Side-chain swaps in a nanobody against the NECAB2 ABM domain

The target is the ABM domain of human N-terminal EF-hand calcium-binding protein 2 (NECAB2). The site covers a face of beta strands and part of a neighboring helix.

Target sequence: QLVRQEMAVCPEQLSEFLDSLRQYLRGTTGVRNCFHITAVRLSDGFTFVIYEFWETEEAWKRHLQSPLCKAFRHVKVDTLSQPEALSRIL

Starting nanobody: QVQLVESGGGLVQAGGSLRLSCAASGFTFSDYLMGWYRQAPGKQRELVAAIISDGRAGYADFVEGRFTISRGNAKNTVYLQMNSLSVEDTAVYYCATAGSPYGEISPEYWGQGTQVTVSS

All structures and binding outcomes here are computed, and none has been checked by experiment. Numbering is sequential along each chain and follows no antibody scheme.

At the start, the binder's CDR2 lies against target Phe35, His36 and Phe53, while CDR3 pairs its backbone with target Ala39 and Arg41. Each candidate is made from the running best and compared with it.

The first candidate is A98L in CDR3, where alanine rests against target Tyr51. It is predicted to bind more tightly and becomes the running best. Leu98 keeps that contact and adds a backbone hydrogen bond to target Thr38, while binder Tyr37 gains a hydrogen bond to target Arg4. The larger side chain probably fills spare room over the strands.

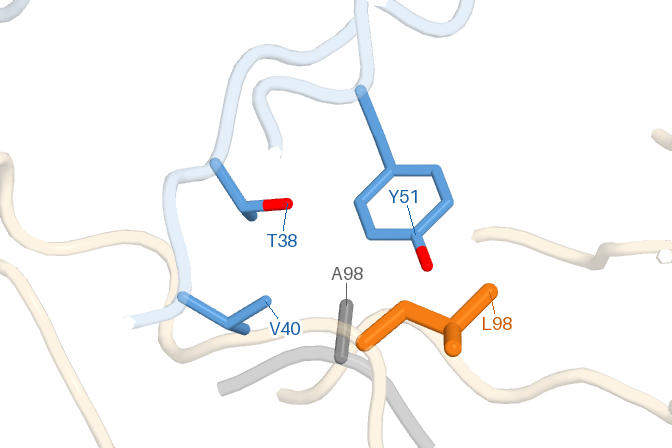
A98L near Thr38, Val40 and Tyr51, with the old side chain gray, the new one orange and target residues blue. Only one of the repeated predictions is pictured each time, with dashes for its possible hydrogen bonds; the text goes by what most predictions agree on, which may be fewer bonds.

L33R/A50I/I52Y changes three residues that touch target Phe53. Binder Leu33, in CDR1, also meets target His36, Thr38 and Tyr51, and Ile52, in CDR2, shares His36. Predicted binding is about the same, and the swaps are dropped. Arg33 hydrogen-bonds to target His36 and Ile50 reaches target Leu2 and Ile89, but binder Tyr59 loses its backbone bond to target Leu90. Gains and losses may cancel.

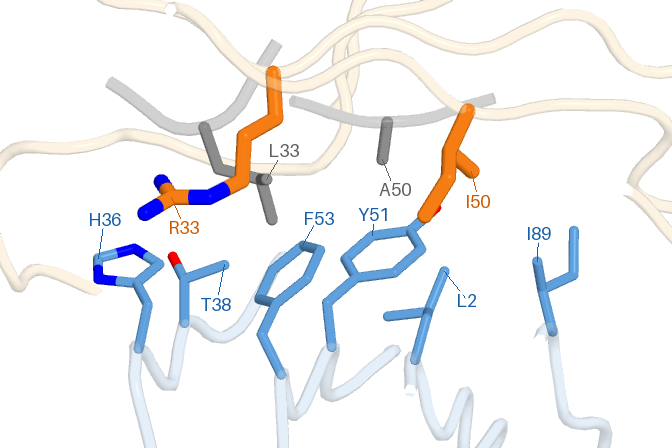
L33R and A50I with target Leu2, His36, Phe53 and Ile89.

G58H/G103L/P107D replaces three residues with only glancing contacts: Gly58 in CDR2 near target Phe53, Ile89 and Leu90, and in CDR3, Gly103 near target Leu25 and Pro107 near target Val40 and Arg41. Predicted affinity rises, and all three swaps carry forward. His58 settles against target Gln1, Leu2, Phe53, Ile89 and Leu90, while Leu103 finds no lasting partner. Salt bridges form from binder Asp107 to target Arg41 and from binder Glu104 to target Arg22 and Arg26. Both packing and charge pairing could contribute.

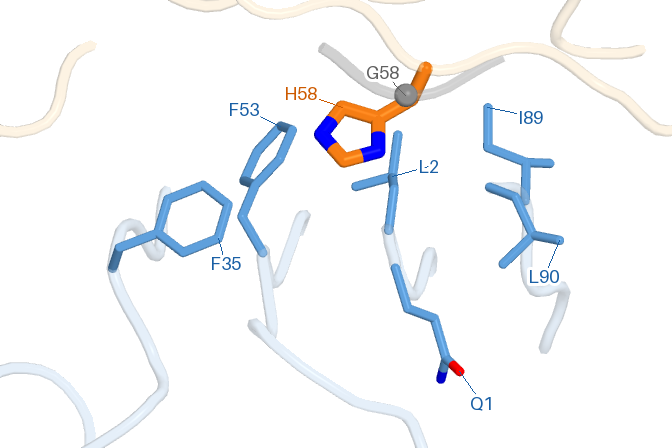
G58H with target Gln1, Leu2, Phe53, Ile89 and Leu90.

I52W enlarges the CDR2 residue lying on target His36 and Phe53. The candidate is predicted to bind far more weakly. Trp52 adds target Phe35, but binder Leu33 loses target Thr38 and His58 loses target Ile89. The bulky ring may push its neighbors out of place.

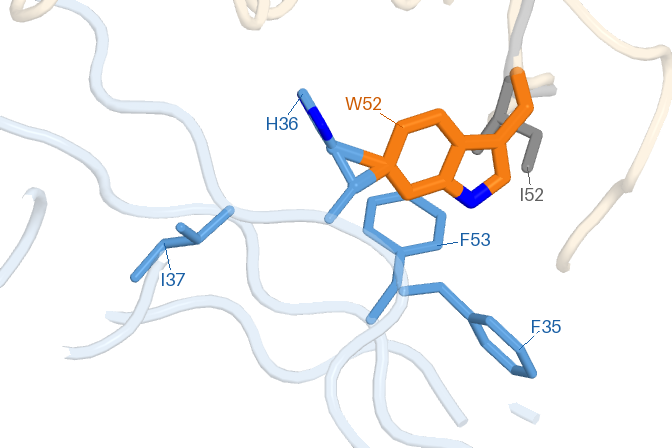
I52W beside target Phe35, His36 and Phe53.

R56W replaces a CDR2 arginine that leans on target Phe35. It comes out behind in the prediction. Trp56 holds no stable contact, and binder His58 loses target Gln1 and Leu90. A rigid ring may be unable to follow the path of the flexible arginine.

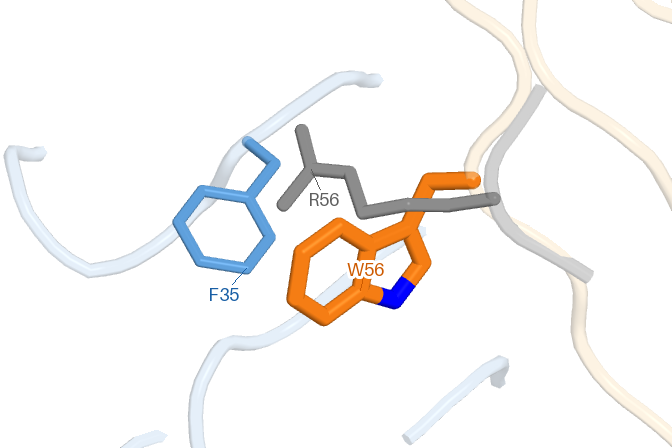
R56W beside target Phe35.

H58G removes the ring that covers target Gln1, Leu2, Phe53, Ile89 and Leu90. Predicted affinity falls. Glycine only grazes this patch. Because binder Leu103 and Asp107 remain, the comparison suggests that His58 makes a contribution of its own.

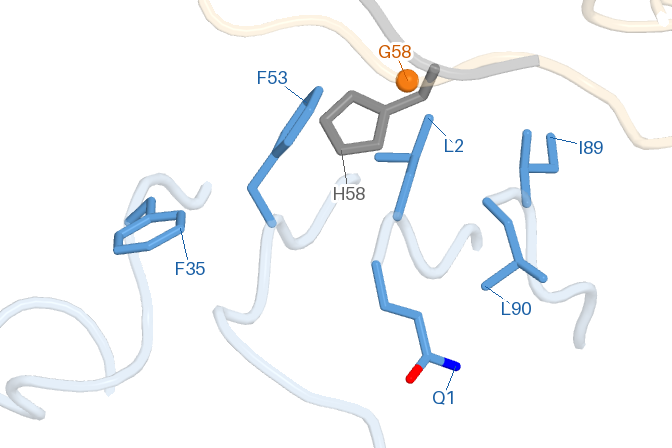
H58G with target Gln1, Leu2, Phe53, Ile89 and Leu90.

H58E/S100T changes the same histidine and a CDR3 serine that brushes target Thr38. The pair is predicted to impair binding. Glu58 hydrogen-bonds to the backbone of target Gln1 but gives up Ile89 and Leu90, and binder Tyr59 loses its backbone bond. Thr100 makes little contact. A carboxylate may suit this greasy patch poorly, though either swap could be responsible.

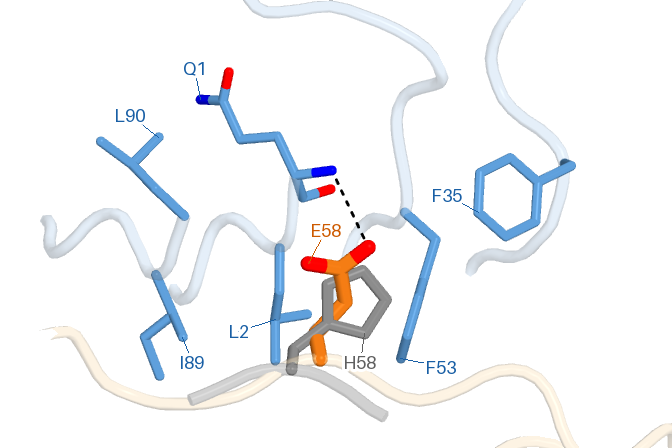
H58E with target Gln1, Leu2 and Phe53.

H58E/S106A combines that swap at 58 with one at a CDR3 serine whose backbone pairs with target Ala39 and Arg41. Predicted binding is weaker. Ala106 preserves the pairing, whereas Glu58 again leaves target Ile89 and Leu90 and the binder's Tyr59 bond is again lost. The repetition points toward the glutamate without isolating it.

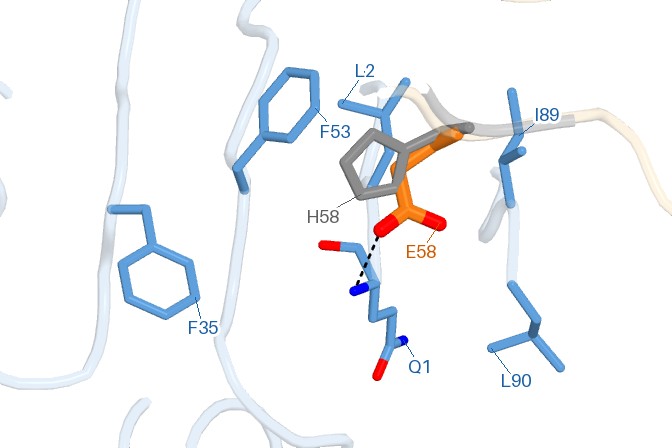
H58E with target Gln1, Phe53, Ile89 and Leu90.

E104N removes the CDR3 charge paired with Arg22 and Arg26 on the target helix. Predicted affinity is essentially unchanged, and the running best keeps glutamate. Asn104 loses both salt bridges and merely skims target Leu25 and Ala39. The bridges may be worth little, as is common where water competes for the charges.

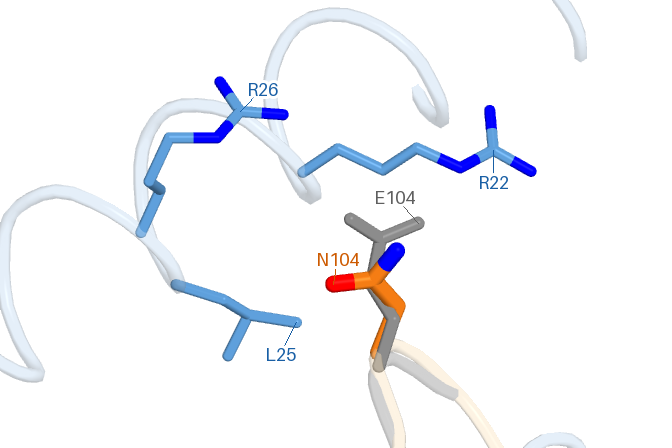
E104N near target Arg22, Leu25 and Arg26.

I52Y, now alone, replaces the isoleucine on target His36 and Phe53. It is predicted to diminish binding. Tyr52 keeps both partners, but binder Leu33 loses target Phe53, and new polar contacts elsewhere apparently do not compensate. Taken with the tryptophan result, this suggests limited room for a ring.

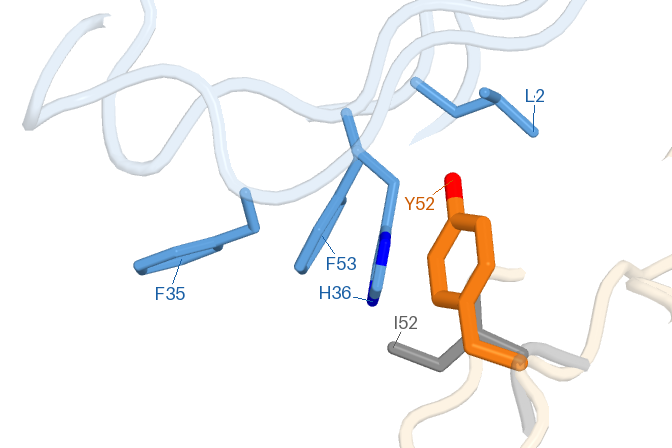
I52Y beside target Phe35, His36 and Phe53.

R56L/H58W changes the arginine on target Phe35 and the histidine on the patch around target Leu2 and Phe53. It comes out slightly ahead in the prediction and becomes the running best. Leu56 holds target Phe35, and Trp58 reaches it too while keeping all of histidine's partners. Broader hydrophobic coverage may explain the small gain, which cannot be assigned to either swap.

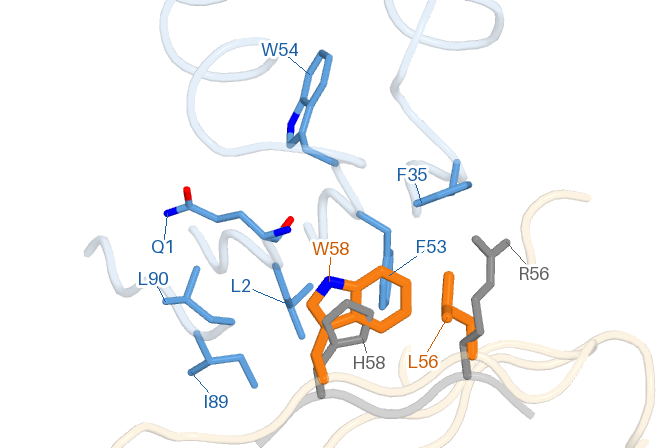
R56L and H58W with target Leu2, Phe35, Phe53 and Ile89.

W58G strips away the side chain spanning target Gln1, Leu2, Phe35, Phe53, Ile89 and Leu90. The candidate is predicted to bind more weakly. Glycine leaves only faint contact there, consistent with a benefit from covering this patch with a ring.

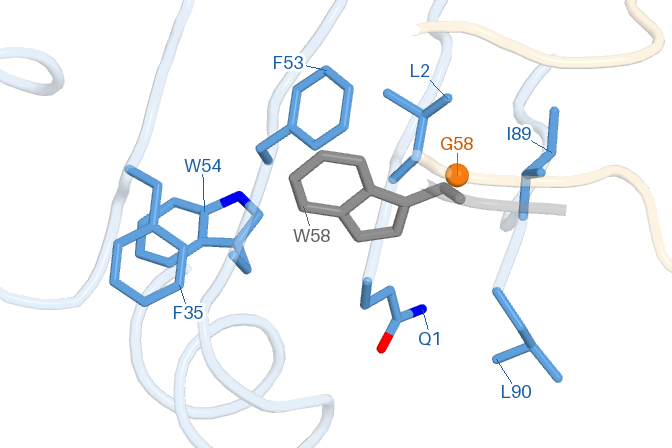
W58G with target Leu2, Phe35, Phe53, Ile89 and Leu90.

S100T alone adds a methyl group to the serine that lightly touches target Thr38. Predicted affinity falls. Thr100 hardly engages the target, but binder Leu103 now lies against the helix and Glu104 loses its salt bridges. Branching may shift the whole loop, since losing those bridges in E104N has little effect.

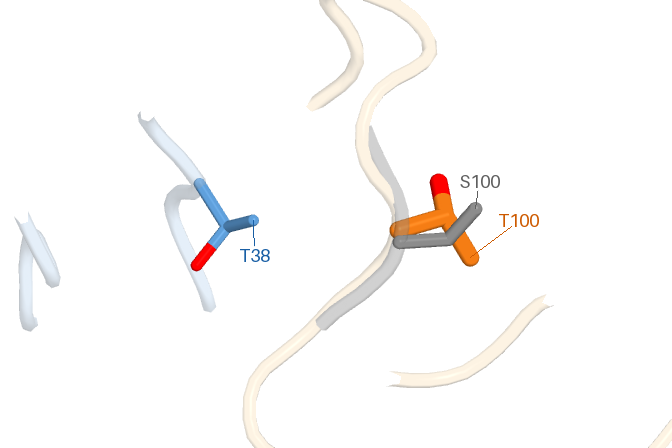
S100T beside target Thr38.

L33P/W58G removes the tryptophan again and changes the leucine on target His36, Thr38 and Phe53. It comes out about level in the prediction, so the running best stands. Pro33 retains only target Phe53, Gly58 makes scant contact, and binder Ser100 gains backbone hydrogen bonds to target His36 and Thr38. Proline seems to offset the cost of W58G, perhaps by letting CDR3 settle differently.

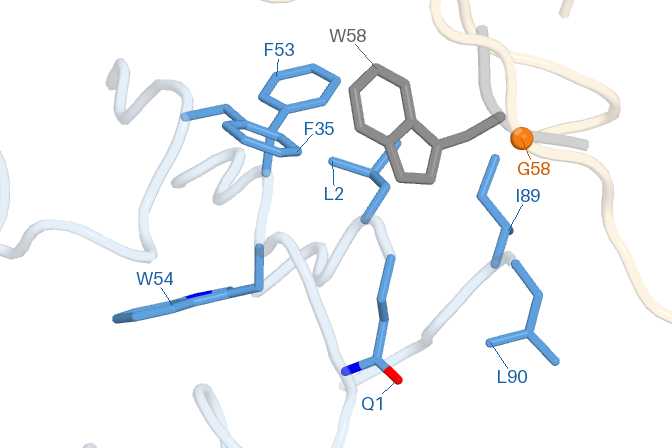
W58G with target Phe35, Phe53, Ile89 and Leu90.

E108I replaces a CDR3 glutamate that lies on target Val40 and Leu42 and pairs its backbone with target Arg41. Predicted affinity falls sharply. Ile108 keeps all these contacts, so they do not explain the result. Farther off, binder Tyr37, Leu47 and Ile52 each lose a contact, which may reflect a shift of the whole nanobody.

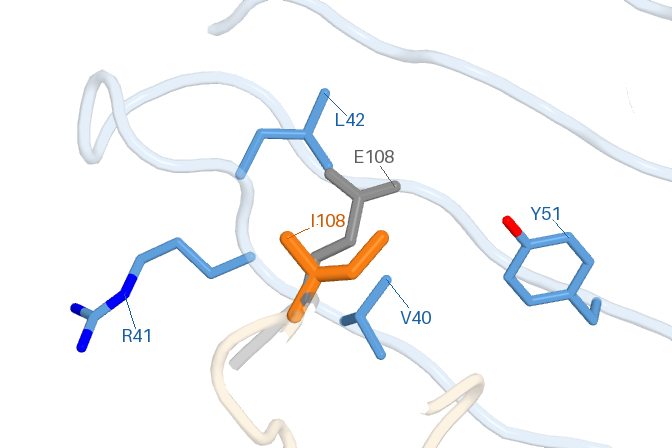
E108I with target Val40, Arg41 and Leu42.

G99T puts a side chain on a CDR3 glycine that just grazes target Thr38 and Val40. It is predicted to impair binding severely. No reliable bound arrangement emerges, so new contacts cannot be read. Glycine may be needed for close approach or for a backbone shape that threonine disfavors.

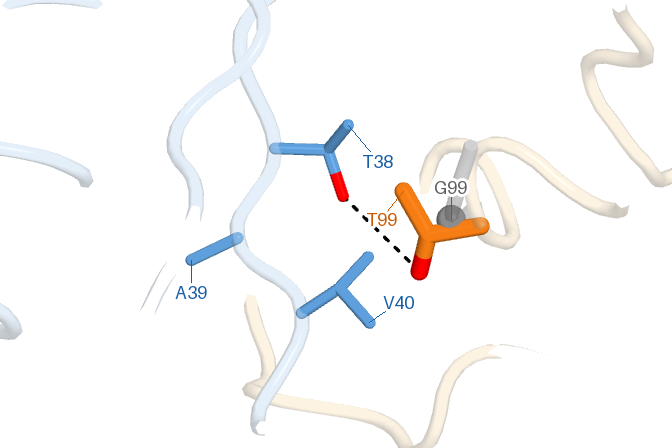
G99T near target Thr38, Ala39 and Val40.

S100Y/S106M enlarges two serines, one near target Thr38 and the other paired with target Ala39 and Arg41. The candidate comes out behind in the prediction. Met106 keeps the backbone pairing, and Tyr100 gains no real contact. Binder Leu103 moves onto the helix as it does with S100T, hinting at a similar loop shift, though the two swaps are not separated.

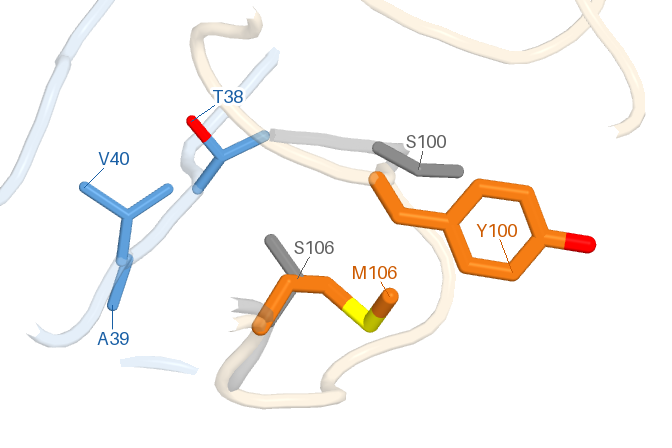
S100Y and S106M with target Thr38, Ala39 and Val40.

L98I moves the branch point of the leucine that contacts target Tyr51 and Thr38. It is predicted to bind much more weakly. Ile98 keeps both interactions, yet binder Leu33, Leu56 and Trp58 lose target His36, Phe35 and Ile89, respectively. Branching next to the backbone may change how the binder sits on the strands.

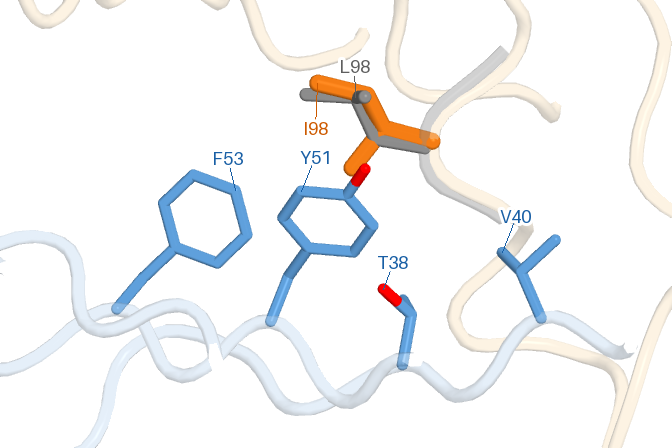
L98I with target Thr38, Val40, Tyr51 and Phe53.

The overall best carries R56L/G58W/A98L/G103L/P107D. It is predicted to bind far more tightly than the start, with a confidently modelled interface.

Final nanobody: QVQLVESGGGLVQAGGSLRLSCAASGFTFSDYLMGWYRQAPGKQRELVAAIISDGLAWYADFVEGRFTISRGNAKNTVYLQMNSLSVEDTAVYYCATLGSPYLEISDEYWGQGTQVTVSS

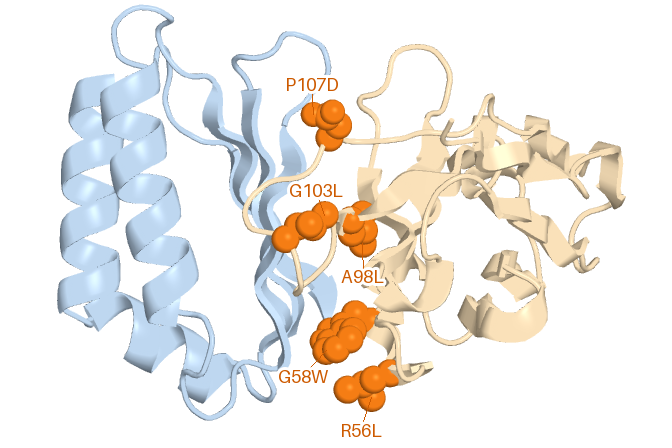
The final complex, with the target pale blue, the binder pale orange and side chains that differ from the start as orange spheres.

The predictions favor well-fitted hydrophobic cover of the target's strands. On the binder, that means leucine at 98 against target Tyr51, isoleucine at 52 on target His36 and Phe53, and tryptophan or histidine at 58 over target Leu2, Phe53, Ile89 and Leu90. Leucine or arginine at 56 maintains contact with target Phe35. Backbone pairing completes the interface, from binder Tyr59 to target Leu90 and from binder Ser106 and Glu108 to the target strand at Ala39 and Arg41.

The predictions also favor keeping binder Gly99, Ser100 and Glu108, whereas the charge at 104 appears dispensable and the separate worth of Leu103 and Asp107 is unknown. They argue against aromatic rings at 52, tryptophan at 56 and probably glutamate at 58, and against glycine at 58 unless it is compensated, as with Pro33. In CDR3, the swaps to avoid are beta-branched ones at 98, 99, 100 and 108, each of which lowers predicted affinity even where the residue's own contacts survive.